Fitting a minibinder to the helices of a MerR family regulator

A strip of leucines and isoleucines bordered by charged side chains sets a binder two chemical tasks at once: covering the greasy surface, and accommodating the arginines, aspartate and glutamate beside it. That was the problem posed by this largely helical site on a MerR family transcriptional regulator from Bacillota. Every structure and every effect on binding described here was computed, not measured.

The target sequence: MVRKYYLQIYRHPLYSQDEAGWVQIQSLGIHPEVVRRLAELGIVEVVDDRLRADEVRRLYKVLRLRQTLGVNLPGASIIADLLDRIESLQQEVERLRRR

The starting minibinder, 80 residues long: MSRRERIERFKRRSRRGDRRFIRKFRRFAAESGSGDDPSESQVSLIGEAYIAAKALEMAVLRRLRRLLDEDDDEDDDDDD

A model of the two together, with the target as the first chain:
């Protein structure tokens, strides 16, 4: 029987953000040490224990990739970047086909 | 924006993406050397994803260049 000792990753978490679009690290349901490690690696930007909403989406994408693919955090960040790049390129190909 | 400018912008974005990949890959390798070896499958997955991105990138660049060459009186022999 497999025990659950891994981070619970939320695809579309409910979180509150302030009027400027900042989200507190404590509200993410993730150990703050994990978020700080992502900031140390340059994967997300943390300011005064807060993230912008788009950085929160990136944070969850990276953590989901780590859990799903079993790669370390730097590897998950690389995969996230490459998937975004591939998606953008696929959109460009489709746009050029319509012309 | 002219087609030539579009090609140059695309090339700059490509080079920026490659530099970012190299920087992050070095971190990935350094993290492994601290006691958590990445599996060969992790390395292979990252490599395959990069190769796929480069293949699509080259396809986009080829199409953009073709469009530039089709401006006026395109009569070049491609077998040259």
């Amino acid at each position: 029987m497999v025990r659950k000792y891994y981070l619970q990753i939320y695809r579309h978490p409910l979180y509150s953000q302030d009027e400027a679009g900042w989200v507190q690290i404590q509200s993410l349901g993730i150990h703050p040490e994990v978020v700080r490690r992502l900031a140390e690696l340059g994967i997300v930007e943390v300011v005064d224990d807060r993230l912008r909403a788009d950085e929160v989406r990136r944070l969850y994408k990276v953590l989901r990739l780590r859990q799903t693919l079993g790669v370390n955090l730097p590897g998950a960040s690389i995969i996230a970047d490459l998937l975004d790049r591939i998606e953008s390129l696929q959109q460009e190909v489709e746009r050029l086909r319509r012309r | 924006m002219s087609r030539r400018e579009r090609i140059e912008r695309f090339k700059r974005r490509s080079r920026r993406g490659d530099r970012r990949f190299i920087r992050k890959f070095r971190r990935f390798a350094a993290e492994s050397g601290s006691g958590d070896d990445p599996s060969e499958s992790q390395v292979s997955l990252i490599g395959e994803a990069y190769i796929a991105a480069k293949a699509l990138e080259m396809a986009v660049l080829r199409r953009l260049r073709r469009l530039l060459d089709e401006d006026d009186d395109e009569d070049d022999d491609d077998d040259d």

The binder met the site with two helices and the loop between them. Each variant was built on the best design so far, called the reference, and compared with it.

The first variant combined G17N in the binder's first helix with Q42R in its second. G17 had only grazed target R85, while Q42 had rested against target V71. The predicted consequence was weaker binding. No reliable bound arrangement emerged, so there were no new contacts to inspect, and neither replacement could be blamed alone.

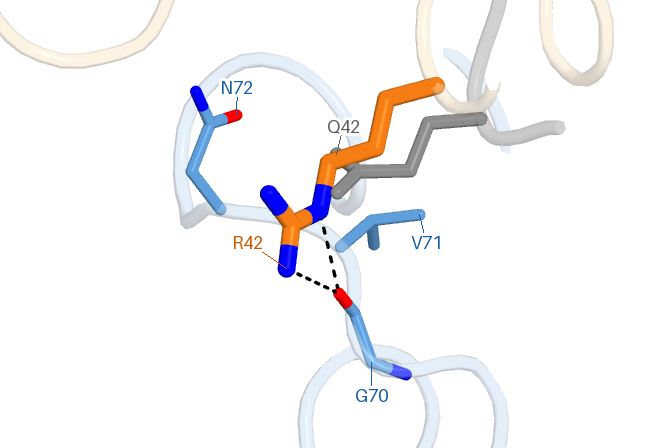
Q42R beside target G70, V71 and N72, with the old side chain in gray, the new one in orange and target residues in blue. Here and below, any dashes link polar atoms that lie close in one sampled model; the description keeps to bonds found in a majority of the models.

L64D changed a second-helix leucine that had lain against target L96. After this replacement, predicted binding was greatly reduced, and the binder could not be placed with confidence. Aspartate is shorter than leucine and costly to withdraw from water, so it probably made a poor partner for a hydrocarbon side chain.

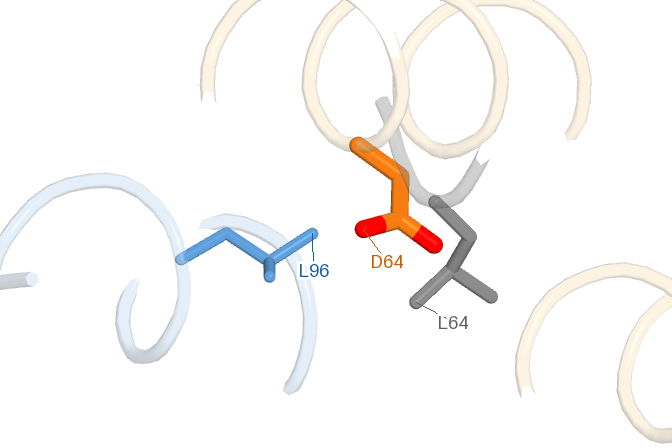
L64D beside target L96.

F10Y added a hydroxyl to a first-helix ring that had touched target L89. Following this replacement, modelled binding fell sharply. The complex was too uncertain to show why, though the hydroxyl may have lacked room or a hydrogen-bond partner.

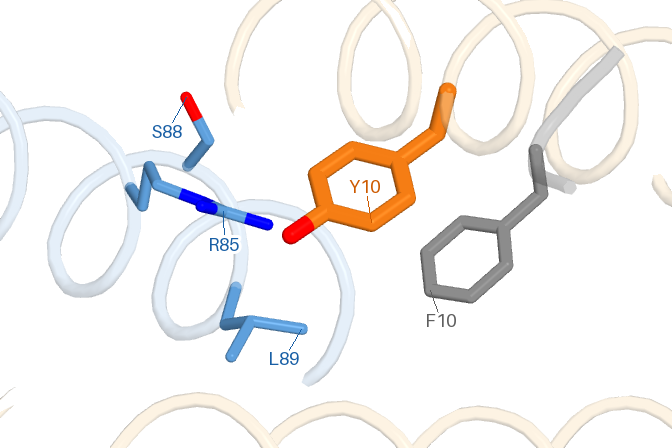
F10Y with target R85, S88 and L89.

V60R put arginine in place of a second-helix valine that had leaned on target E92. This variant was dropped, with far weaker predicted binding and no dependable placement. A nearby glutamate does not guarantee a salt bridge, and the long, charged arginine may have fitted badly where a compact hydrocarbon had been.

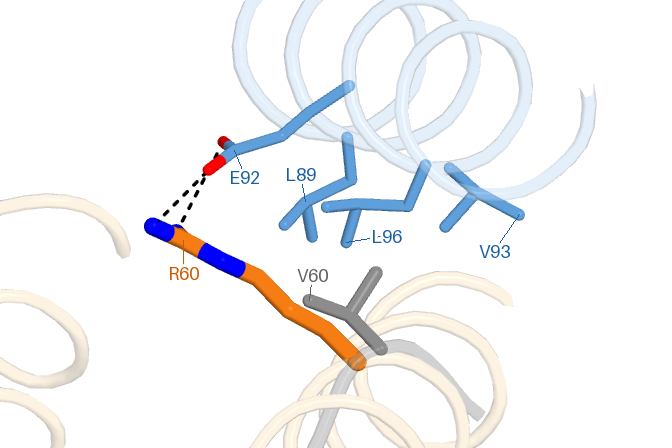
V60R with target L89, E92, V93 and L96.

R20Y and V60I came together. Binder R20, in the first helix, had formed a salt bridge with target D81 while sitting near the like charge of target R58; V60 had touched target E92. The binder bearing both was predicted to perform like the reference and was not kept. Y20 hardly reached target D81, whereas I60 met target L89, E92 and V93, and binder R13 gained a salt bridge to that glutamate. Gains and losses may have cancelled.

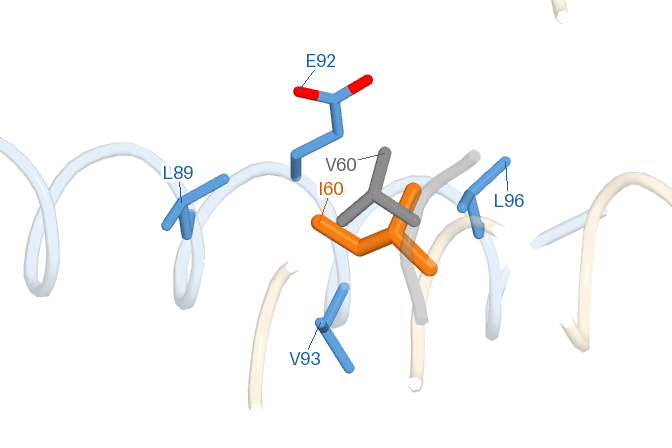
V60I with target L89, E92, V93 and L96.

Q42L swapped the glutamine beside target V71 for a hydrocarbon. Think of it as a predicted downgrade, and one that left the binder's placement uncertain. V71 lay in a target loop, where exposed backbone groups might suit an amide better than a leucine.

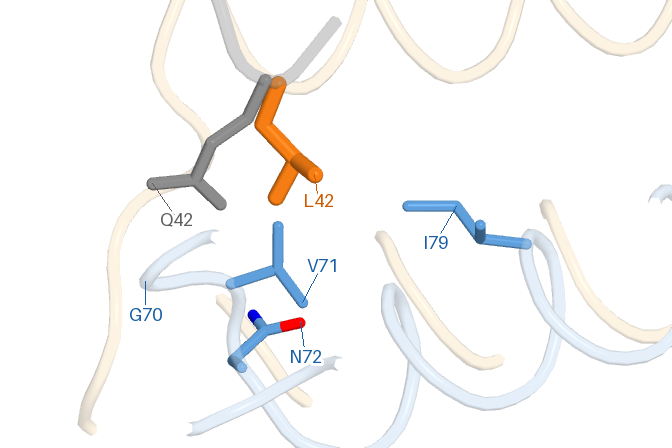
Q42L with target G70, V71, N72 and I79.

F28H altered a first-helix ring that had nestled against target N72, P74, G75 and I78. The computed result was poorer binding, without a trustworthy complex. Histidine, smaller and more polar than phenylalanine, probably covered this patch less well.

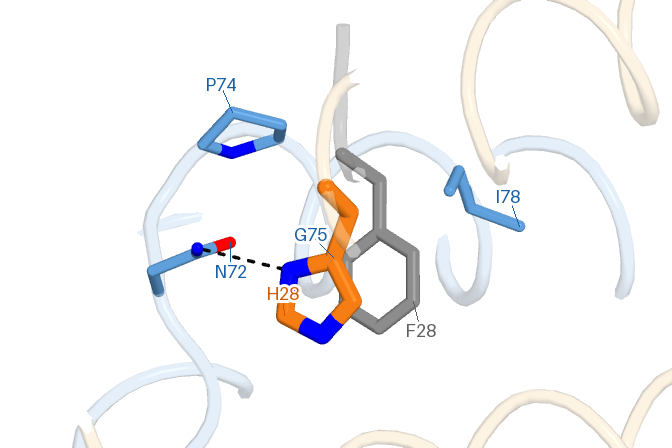
F28H with target N72, P74, G75 and I78.

A49Y enlarged a second-helix alanine that had touched target L82. After this replacement, predicted binding was greatly improved, and the variant became the reference. Y49 reached target I79 and L83 as well as L82, and binder S32 gained a hydrogen bond to target N72. The ring seemed to cover hydrophobic surface beyond the reach of a methyl group.

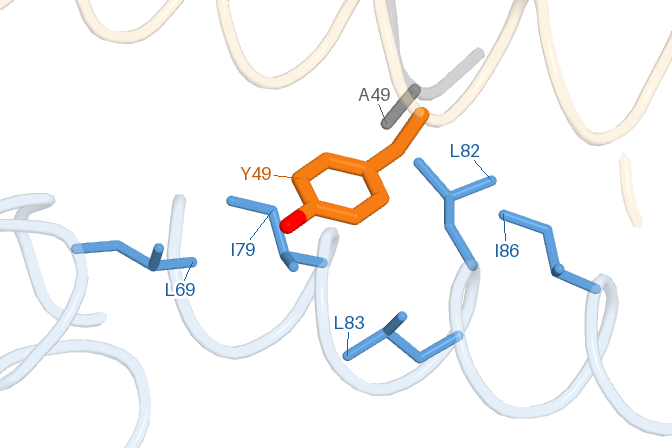
A49Y with target L69, I79, L82, L83 and I86.

S14T and R27I both changed the first helix. S14 had brushed target R85, and R27 had rested on target L41. Following the pair, modelled binding was enhanced, and both joined A49Y in the reference. T14 still made only glancing contact, but I27 lay against target L41 and P74. Binder R13 formed a salt bridge with target E92, and the backbone of binder D36 took over from S32 in bonding to target N72. Isoleucine plausibly suited its nonpolar neighbours, although its contribution was never isolated.

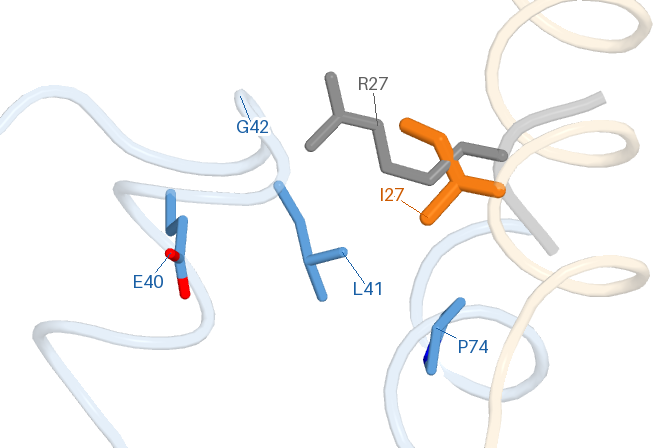
R27I with target E40, L41, G42 and P74.

R20K was paired with S39T. R20 had touched target D81 and formed a salt bridge with it, while S39, in the binder's loop, had no lasting target contact. This variant brought no predicted gain or loss and was set aside. Lysine kept both the bridge and the proximity to target R58, and T39 remained unengaged, consistent with two conservative changes.

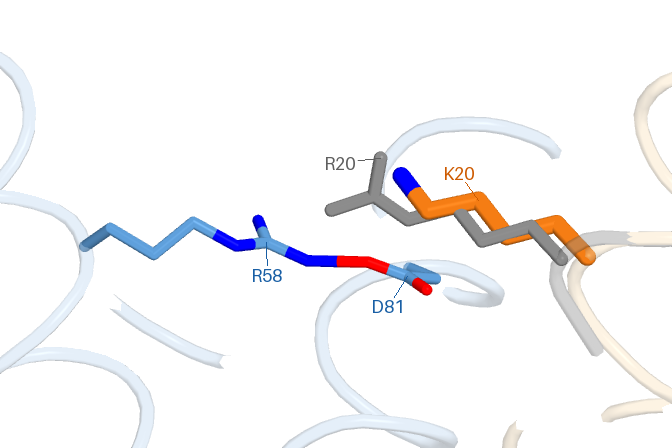
R20K with target R58 and D81.

F28Y with Y49F added a hydroxyl to one binder ring and removed it from another. F28 had contacted target N72, G75 and I78, and Y49 had covered target I79, L82 and L83. The binder bearing them fell far short of the reference in predicted binding. Both rings kept their partners, Y28 added target P74, and binder Q42 moved its hydrogen bond from the backbone of target N72 to that of G70. These modest shifts did not explain so large a loss, and either replacement could have been responsible.

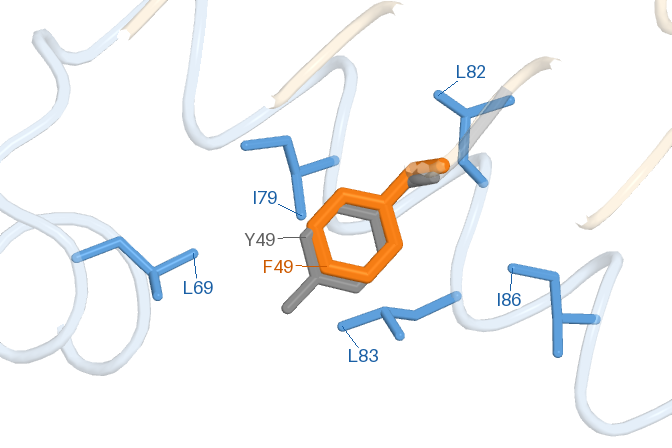
Y49F with target L69, I79, L82, L83 and I86.

Y49L, on its own, exchanged the ring over target I79, L82 and L83 for a branched chain. It amounted to a downgrade in modelled binding. Leucine kept target I79 and L82 but traded L83 for I86. Binder D36 and Q42 lost their hydrogen bonds to target N72, with Q42 turning to target G70, and binder R20 sat less snugly on target D81. Hydrophobicity alone apparently could not substitute for tyrosine's shape.

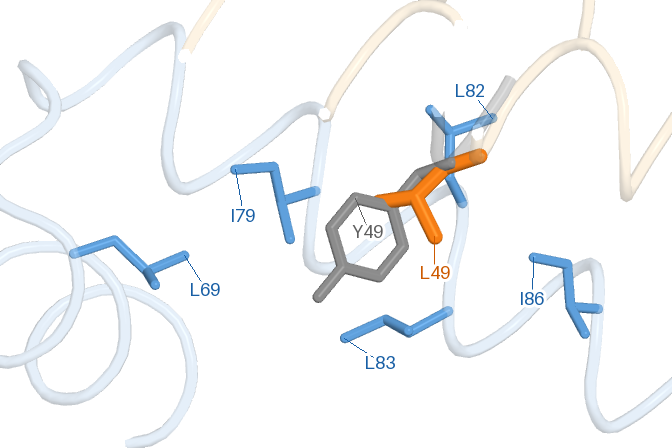
Y49L with target L69, I79, L82, L83 and I86.

S41R and V60I both lay in the second helix, where S41 had no regular target partner and V60 had touched target E92. The upshot was that predicted binding held, and the reference stayed. Binder R41 hydrogen-bonded to the backbone of target L69 and G70, and I60 spread across target L89, E92, V93 and L96, while binder R20 lost its close fit against target D81. The added contacts may only have repaid that loss and the cost of immobilising a flexible arginine.

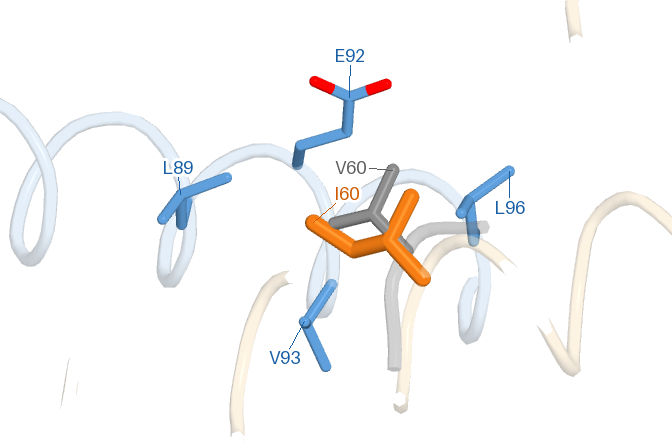
V60I among target L89, E92, V93 and L96.

F10K and R20S replaced the ring on target L89 and the arginine paired with target D81. After these replacements, computed binding was much reduced. K10 formed a salt bridge with target E92, but binder R13 lost its own. S20 scarcely reached target D81, and binder K24 lost its hydrogen bond to target S77. Giving up the phenylalanine was a plausible cause, given the F10Y result, but R20S could have contributed.

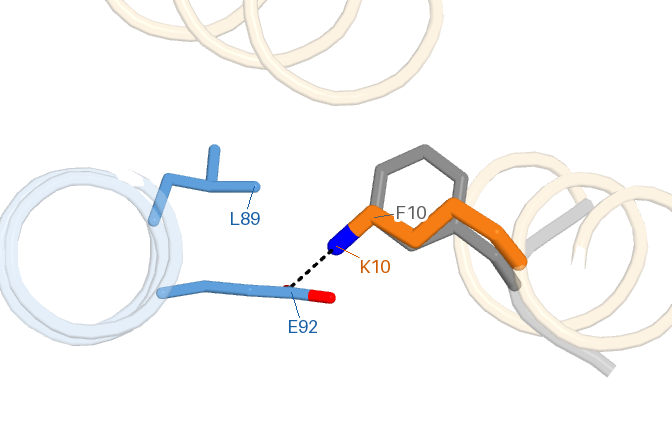
F10K with target L89 and E92.

Y49I put isoleucine where tyrosine had spanned target I79, L82 and L83. Following this replacement, predicted binding was reduced. I49 held target I79 and L82 but missed L83. Binder A53 gained contact with target I86, while binder R13 lost its bridge to target E92 and binder R20 eased off target D81. As with leucine, the smaller side chain probably lacked the necessary reach.

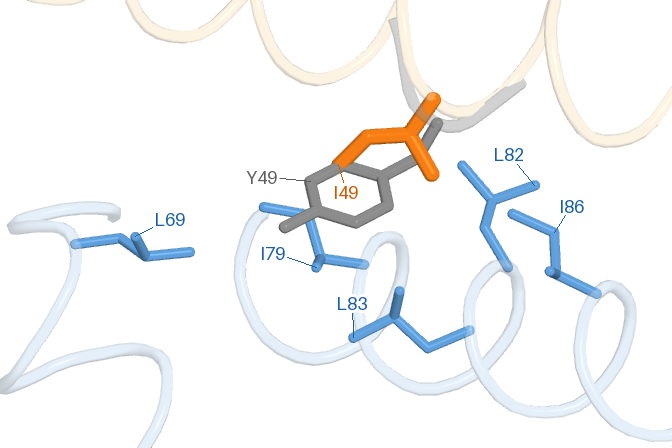
Y49I with target L69, I79, L82, L83 and I86.

Q42N was combined with L67M. Q42 had touched target V71 and hydrogen-bonded to the backbone of target N72; L67, farther along the second helix, had skimmed target L96 and R99. This variant was dropped for weaker predicted binding. M67 remained peripheral, while N42 kept the valine contact but lost the hydrogen bond, and binder S32 replaced D36 as a partner for target N72. The shorter amide was the likelier culprit, though it was not tested alone.

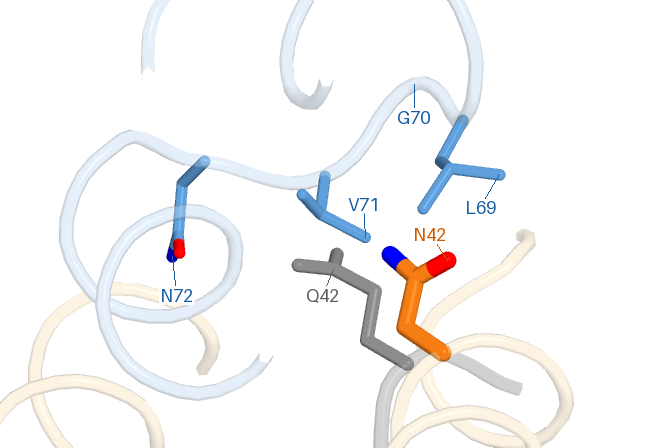
Q42N with target L69, G70, V71 and N72.

F25W enlarged a first-helix ring that had pressed on target I78. The binder bearing it matched the reference in predicted binding and was not carried forward. W25 made only faint contact with that isoleucine, and binder E31 drew away from target P74. The contacts did not show why these losses were tolerated.

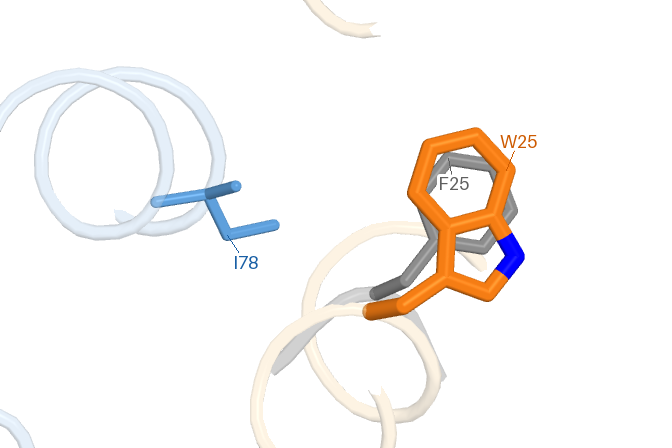
F25W beside target I78.

The best design overall carried S14T, R27I and A49Y. Its interface was modelled with confidence, and it was predicted to bind far better than the start.

Its sequence: MSRRERIERFKRRTRRGDRRFIRKFRIFAAESGSGDDPSESQVSLIGEYYIAAKALEMAVLRRLRRLLDEDDDEDDDDDD

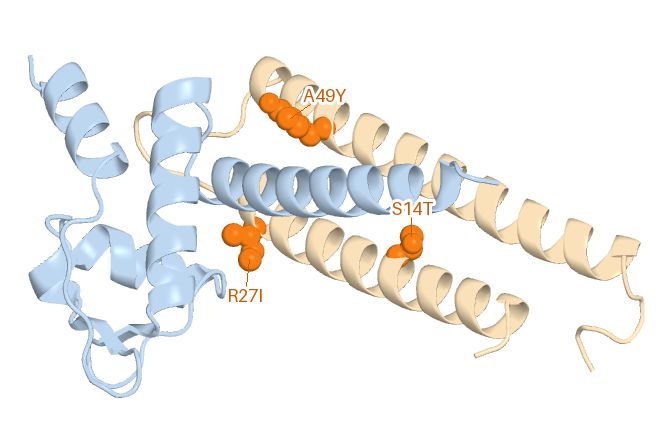
The whole final complex, with the target in pale blue, the binder in pale orange and the side chains that differ from the start as orange spheres.

Against this target, the predictions favored broad coverage of the hydrophobic strip. The clearest preference was for tyrosine at binder position 49, spanning target I79, L82 and L83, where alanine, leucine and isoleucine all did worse. Binder F21, L45, I46, Y50 and L56 also lined the strip but were never varied. Around them, the favored binder had phenylalanine at 10 and 28, leucine at 64 and a compact hydrophobic residue at 60, while position 25 accepted either phenylalanine or tryptophan. Isoleucine at 27 helped in combination with threonine at 14.

At the edges, the predictions favored glutamine at binder position 42, within reach of the target loop's backbone. The best design also held salt bridges from binder R20 and K24 to target D81, D18 and E57 to target R85, R13 to target E92, and E31 to target R37, though their separate worth was not established. The changes to avoid were added charge or polarity at binder positions 10, 28, 60 and 64, and a smaller side chain at 49.